How can a binder cover exposed aromatic rings while also satisfying the charged groups around them? This site on an SCP domain-containing protein from asterids poses that problem: tryptophan, tyrosine and phenylalanine side chains lie beside acidic residues and arginines.

Target sequence: MELPLTWDSNLENYAKWWASQRREDCRLRHSFPEGDFKLGENIYWGSGNTWTPTEAVNAWADEQKYYDYASNSCVEGQLCGHYTQIVWKSTRRVGCARVICDSGDVFMTCNYDPPGNYIGEKPY

Starting nanobody (VHH): QVQLQESGGGLVQPGGSLRLSCAASGSTFSNVAMGWYRQTPGNQRELVATIAPFGFTRYADSLKGRFTISRENAENTVYLQMNSLKPEDTAIYYCKYVRLVGSDDFVAYWGQGTQVTVSS

Predicted structure:
């Protein structure tokens, strides 16, 4: 199916940089919104400062229950893109970081290289 | 205001190599992405390669293996090494510079372009 992801310290540094930019506003906003510069990127916001990276990853992975492989589609009204990026066939590396925002909420981001979620392609 | 200075274009025979450079004045590369695009007459600009902060690269699928993007942060410069050039690579090559301003605004700048001509 897919190969295990390897932790990459440069992706981690990228994630730390982006998370630090969100400390004051804690907004769910992707880095570099243009697709040409886009790394694979899963972002997460959690209310309260007790959220952990494991909880964010579980929330992303749980999107699998909405994903239909045969049609390469997601249940209407739901999201599947975090899951499909995690399991993307060509993605090899990941790095993550989180920040506790000024509000007390948590922003977390993971970056993936090569990026996944190309429109019209299945993740595996 | 960022100023971009492109260089390295020119005339080259098929199979040859060129190295394009794009120097950005006025800021560090730590939160900057840069890319190379190319354009032939009558067509839209197409992606060649990008390099994100911390050195992550992306290439157009059709150009894999022949072109390499790199950056030199100390010189605020990005490079495009073009090998095994073909007549179809003839185009104006544009540098694009994208930076984060403040915490949430991405601002893009384009260079003026440098001509690459591949012909025998």
């Amino acid at each position: 199916m897919e190969l295990p992801l390897t932790w990459d310290s440069n992706l981690e540094n990228y994630a730390k940089w982006w998370a630090s930019q969100r400390r004051e506003d804690c907004r769910l906003r992707h880095s570099f919104p243009e697709g040409d510069f886009k790394l694979g990127e899963n972002i997460y916001w959690g209310s309260g400062n007790t959220w952990t990276p494991t909880e964010a990853v579980n929330a992303w992975a749980d999107e699998q229950k909405y994903y239909d492989y045969a049609s390469n589609s997601c249940v209407e009204g739901q999201l599947c893109g975090h899951y499909t990026q995690i399991v993307w066939k060509s993605t090899r590396r990941v790095g993550c970081a989180r920040v506790i925002c000024d509000s007390g909420d948590v922003f977390m981001t993971c970056n993936y290289d090569p990026p996944g979620n190309y429109i019209g392609e299945k993740p595996y | 205001q960022v100023q971009l200075q492109e260089s390295g274009g020119g005339l080259v025979q098929p199979g040859g190599s060129l190295r394009l450079s794009c120097a950005a004045s006025g800021s560090t590369f730590s939160n900057v992405a840069m890319g190379w695009y190319r354009q032939t007459p009558g067509n839209q600009r197409e992606l060649v390669a990008t390099i994100a902060p911390f050195g992550f690269t992306r290439y157009a699928d059709s150009l894999k293996g022949r072109f390499t993007i790199s950056r030199e942060n100390a010189e605020n410069t990005v490079y495009l090494q073009m090998n095994s050039l073909k007549p179809e690579d003839t185009a104006i090559y544009y540098c694009k510079y994208v930076r984060l301003v403040g915490s949430d605004d991405f601002v893009a700048y384009w260079g003026q372009g440098t001509q690459v001509t591949v012909s025998s």

Numbering runs sequentially along each chain, without an antibody scheme. All structures and outcomes here are computed rather than measured, with each change judged from a predicted interface. Each candidate is compared with the parent sequence, the best design up to that point.

## Candidate 1: F106L

Problem: What does F106L do in the binder's CDR3 loop?

Solution: It is predicted to weaken binding and is dropped. Phe106 rests against the target's Trp18, Ser31, Phe32 and Pro33. The leucine variant cannot be placed reliably, but the flat ring probably covers this patch better.

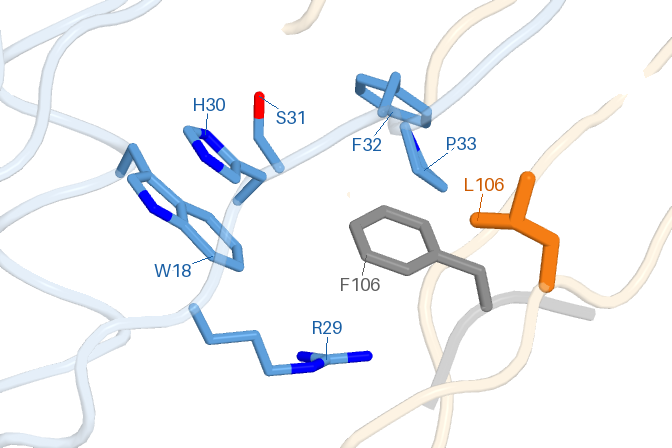
F106L, with the old side chain gray, the new one orange, and target residues including Trp18, Phe32 and Pro33 blue. Throughout, dashed lines are the polar contacts of just the one model drawn; some don't hold up in repeat predictions, and the text doesn't count them.

## Candidate 2: S103M and F106Y

Problem: How does CDR3 respond to S103M with F106Y?

Solution: Expected affinity falls, so the parent sequence stays. Met103 touches target Arg27 but lacks serine's backbone hydrogen bond to Arg22. Tyr106 hydrogen-bonds to the target's Ser31 backbone and leaves Trp18. Either loss could be responsible.

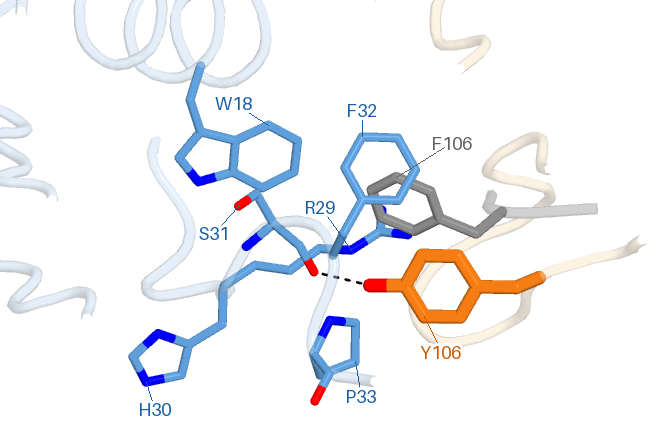
F106Y beside target Trp18, Ser31, Phe32 and Pro33.

## Candidate 3: V98W and L100N

Problem: What follows from V98W and L100N, both in CDR3?

Solution: The pair is predicted to weaken binding greatly and is discarded. Val98 normally meets target Phe32 and Phe37, and Leu100 meets target Trp18 and Gln21. No dependable complex emerges; tryptophan may crowd the interface, or asparagine may be too polar.

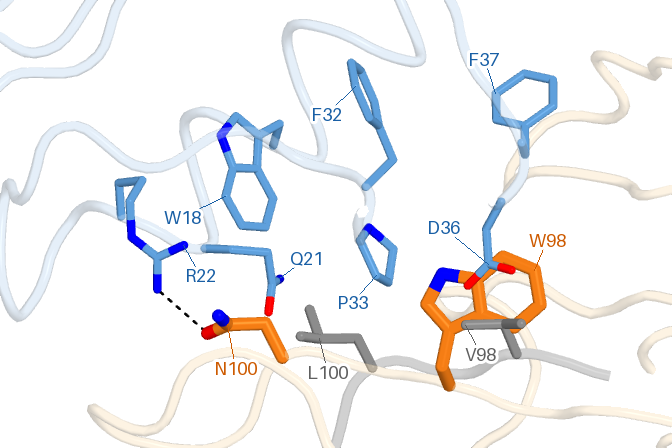
V98W and L100N near target Trp18, Gln21, Phe32 and Phe37.

## Candidate 4: R58W and D104S

Problem: What if R58W in CDR2 and D104S in CDR3 remove two charges?

Solution: Predicted affinity drops sharply, and neither is kept. Arg58 hydrogen-bonds to the target backbone at Gly35 and Lys38. Asp104 forms salt bridges with target Arg27 and Arg29, despite nearby Asp25. The variant's placement is uncertain, but losing either set of polar links could be costly.

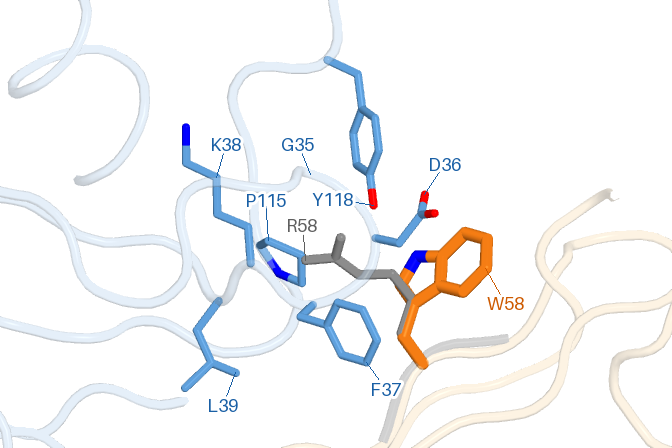
R58W, overlaid on the parent's pose, near target Gly35, Asp36 and Lys38.

## Candidate 5: L100R

Problem: How does L100R, adding a positive charge to CDR3, fare?

Solution: It is expected to reduce affinity and is set aside. Arginine's contacts cannot be trusted here, though a nonpolar side chain plausibly suits target Trp18 and Gln21 better.

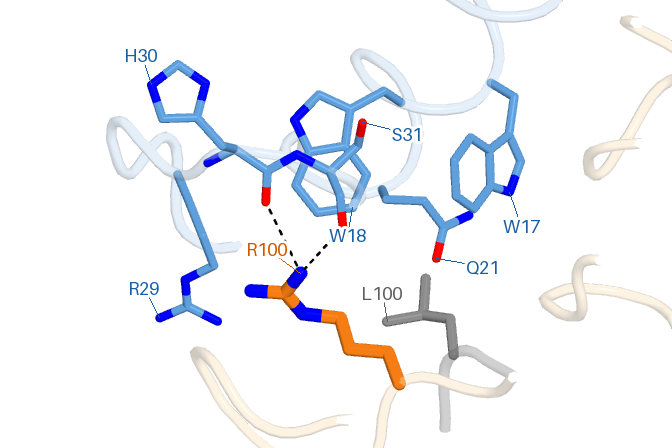
L100R beside target Trp17, Trp18 and Gln21.

## Candidate 6: L100V

Problem: What about the smaller, nonpolar L100V?

Solution: This too is predicted to weaken binding, so Leu100 remains. The binding arrangement is unresolved, but valine, one carbon shorter, may not reach target Trp18 and Gln21.

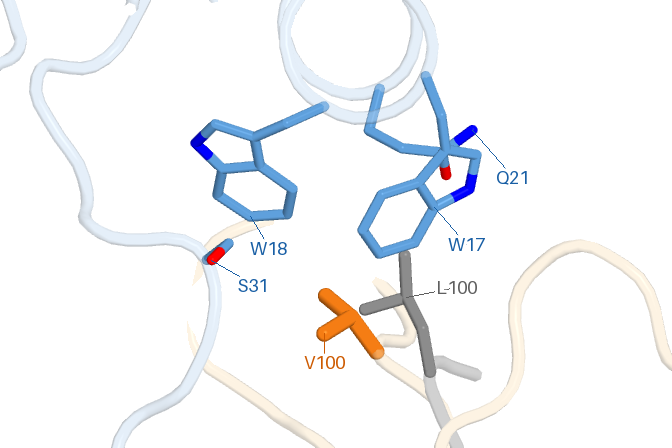
L100V near target Trp17, Trp18, Gln21 and Ser31.

## Candidate 7: M34L and F106I

Problem: What happens when M34L in CDR1 accompanies F106I in CDR3?

Solution: Modelled binding is much weaker, and both are dropped. Met34 only grazes target Phe37, whereas Phe106 covers a broad patch. Losing the ring is the likelier cause, though paired changes and an uncertain complex leave that open.

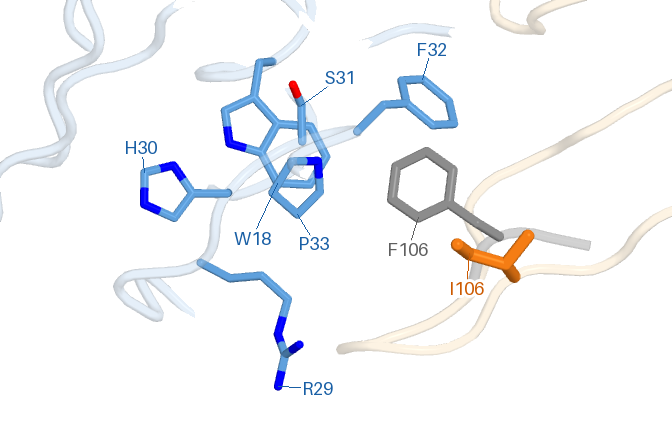
F106I beside target Trp18, Phe32 and Pro33.

## Candidate 8: A52L

Problem: What does enlarging a CDR2 side chain through A52L do?

Solution: It is predicted to strengthen binding greatly and enters the parent sequence. Ala52 scarcely reaches target Tyr14, while Leu52 nestles against the target's Phe32, Phe37 and Leu39. Leucine appears to fill a hydrophobic space that alanine leaves open.

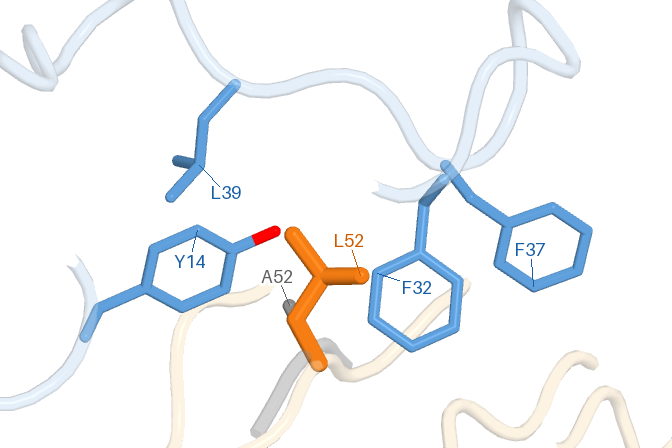
A52L among target Tyr14, Phe32, Phe37 and Leu39.

## Candidate 9: F106L

Problem: With Leu52 in the binder, how does F106L behave?

Solution: It is expected to reduce affinity substantially, so Phe106 stays. Leucine retains target Phe32 but loses Trp18, Ser31 and Pro33, supporting the idea that the ring's breadth matters. Some CDR2 contacts also disappear, including that between Phe54 and target Tyr14.

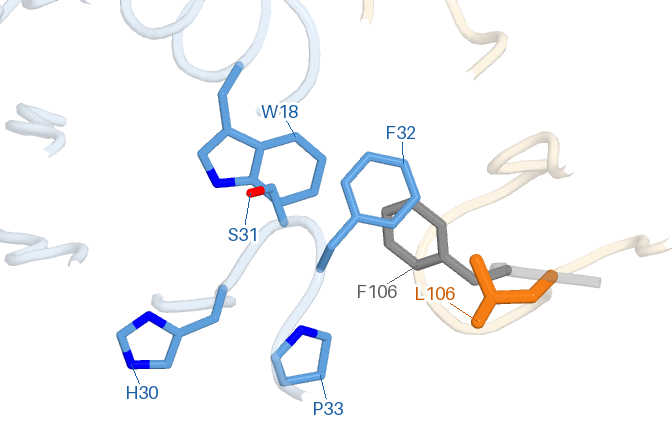
F106L near target Trp18, Ser31, Phe32 and Pro33.

## Candidate 10: L100R and A108S

Problem: What comes of pairing L100R with A108S in CDR3?

Solution: Much weaker binding is predicted, and neither carries forward. Leu100, now against target Trp17 and Gln21, gives way to an arginine that touches target Trp18 and hydrogen-bonds to the His30 and Ser31 backbone. Binder position 108 has no consistent contact either way. The new bonds may not repay desolvating a charge and losing the salt bridge from binder Lys96 to target Glu34.

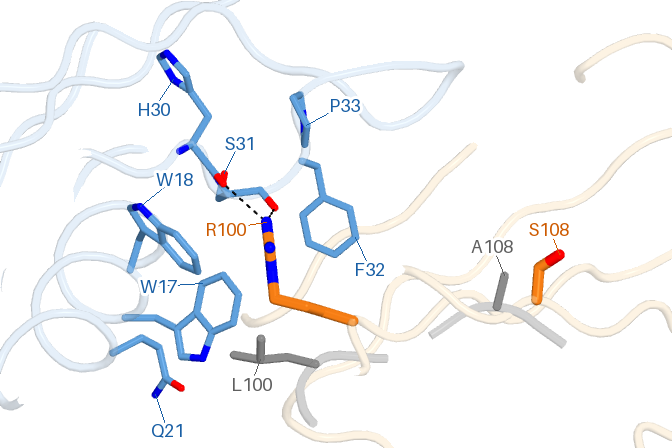
L100R and A108S with target Trp18, Gln21, His30 and Ser31.

## Candidate 11: N31E and F106L

Problem: How does N31E in CDR1 combine with F106L?

Solution: Computed affinity falls steeply, leaving the parent sequence unchanged. Asn31 lies against target Trp17, whereas Glu31 only brushes Trp17 and Gln21. Leu106 loses target Trp18 and Ser31. F106L alone already brings a large predicted loss, so glutamate need not be at fault.

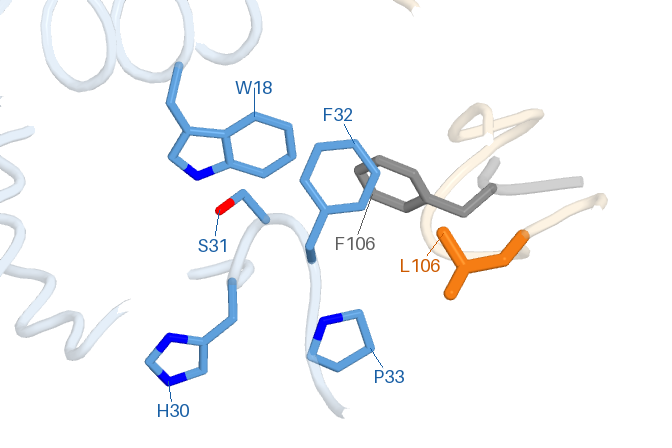
F106L alongside target Trp18, Ser31, Phe32 and Pro33.

## Candidate 12: F56I

Problem: What if F56I swaps a CDR2 ring for a branched chain?

Solution: The change is expected to enhance affinity and is adopted. Ile56 keeps target Asn10, Leu11 and Leu39 while trading Asp113 for Tyr14. That more hydrophobic setting may explain the gain, even though binder Thr50 loses its hold on target Asp36.

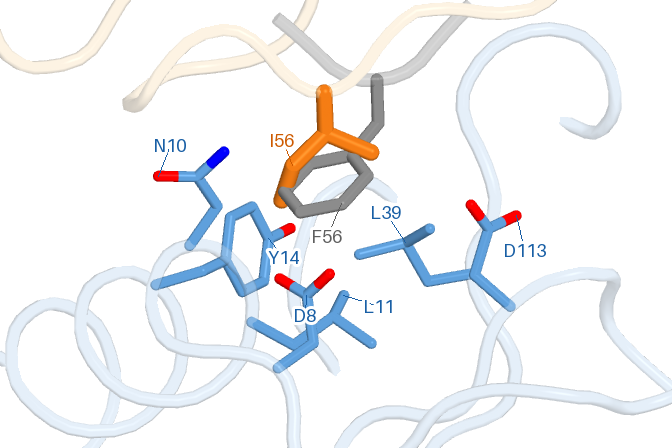
F56I among target Asn10, Leu11, Tyr14, Leu39 and Asp113.

## Candidate 13: T28N and N31E

Problem: What is the effect of T28N with N31E in CDR1?

Solution: Together they are predicted to strengthen binding, and both join the parent sequence. Binder position 28 has no lasting contact before or after. Glu31 stays against target Trp17 but lacks the hydrogen bond asparagine makes in the preceding design, while Thr50 again touches target Asp36. These contacts do not clearly explain the gain, and neither change can be credited alone.

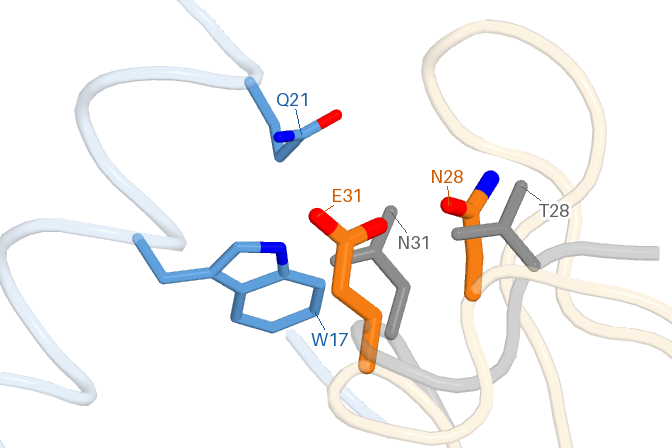
T28N and N31E with target Trp17 and Gln21.

## Candidate 14: F54I and R58H

Problem: How does CDR2 respond to F54I and R58H?

Solution: A large reduction in affinity is expected, so both are rejected. Phe54 spans target Asn13, Tyr14 and Trp17, but isoleucine reaches only Asn13. His58 hydrogen-bonds to target Asp113, replacing arginine's bond to the Asp36 backbone, and binder Lys96 loses its salt bridge. Either change could contribute.

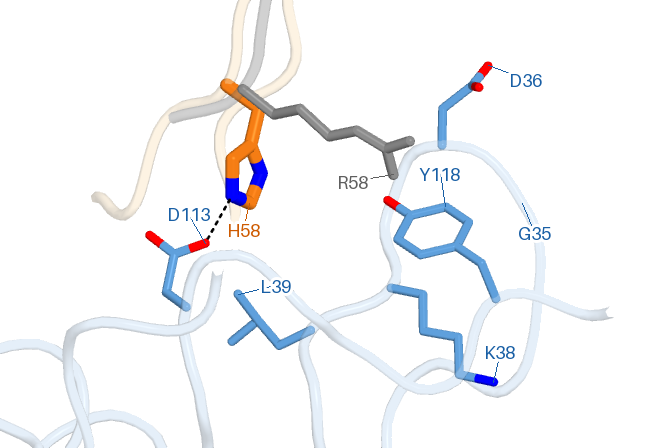
R58H near target Asp36, Lys38 and Asp113.

## Candidate 15: L52D

Problem: What happens when L52D introduces an acid into CDR2?

Solution: It is predicted to weaken binding severely, and leucine is retained. Leu52 sits among target Tyr14, Phe32, Phe37 and Leu39. The aspartate variant yields no convincing complex, probably because burying a carboxylate there is costly.

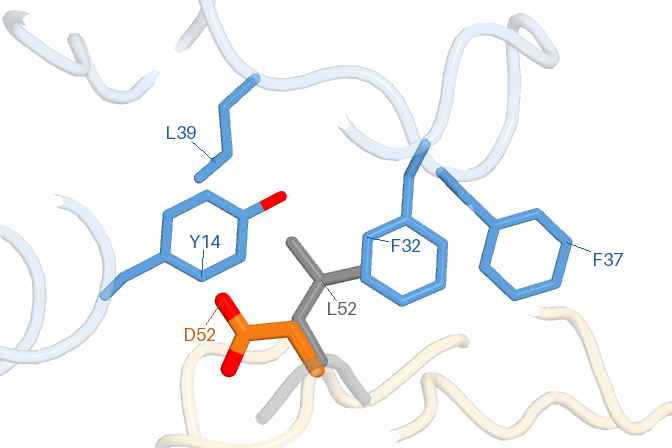
L52D, overlaid on the parent's pose, among target Tyr14, Phe32, Phe37 and Leu39.

## Candidate 16: A33M and S103A

Problem: What do A33M in CDR1 and S103A in CDR3 do together?

Solution: Predicted affinity is essentially unchanged, and the parent sequence stands. Met33 touches target Phe32 and Phe37, as alanine does. Ala103 preserves the backbone hydrogen bond to target Arg22, which apparently needs no hydroxyl. Elsewhere, Arg58 gains a bond to target Tyr118, while Lys96's salt bridge and some packing against target Phe32 vanish.

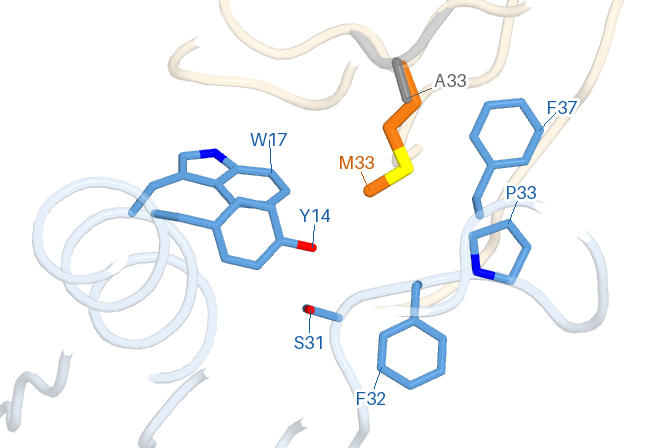
A33M beside target Phe32 and Phe37.

## What this target wants

The best design carries T28N, N31E, A52L and F56I. Its modelled interface is confident, and it is predicted to bind much more strongly than the starting nanobody.

Final sequence: QVQLQESGGGLVQPGGSLRLSCAASGSNFSEVAMGWYRQTPGNQRELVATILPFGITRYADSLKGRFTISRENAENTVYLQMNSLKPEDTAIYYCKYVRLVGSDDFVAYWGQGTQVTVSS

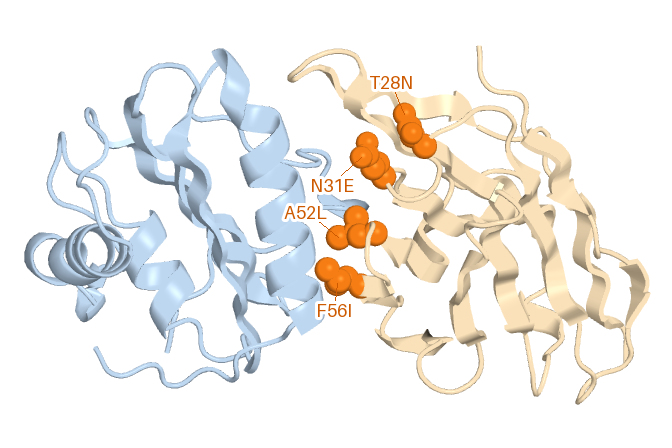
The final complex, with the target pale blue, the binder pale orange and side chains that differ from the start as orange spheres.

The predictions favor a closely fitted hydrophobic core. Binder position 52 suits leucine, amid target Tyr14, Phe32, Phe37 and Leu39, and position 56 prefers isoleucine to phenylalanine. In CDR3, Phe106 and Leu100 cover the region around target Trp18. Keeping binder Phe54 and Val98 is also favored, although that evidence comes from paired changes.

Around this core, the modelled binder keeps polar links: Tyr37 and Arg58 to target Asp36, Lys96 to target Glu34, and Asp104 to target Arg29. Binder Asn28 and Glu31 are favored as a pair, while positions 33 and 103 appear to allow some latitude. The predictions argue against an acid at binder position 52, arginine or the shorter valine at 100, and an aliphatic replacement for the ring at 106.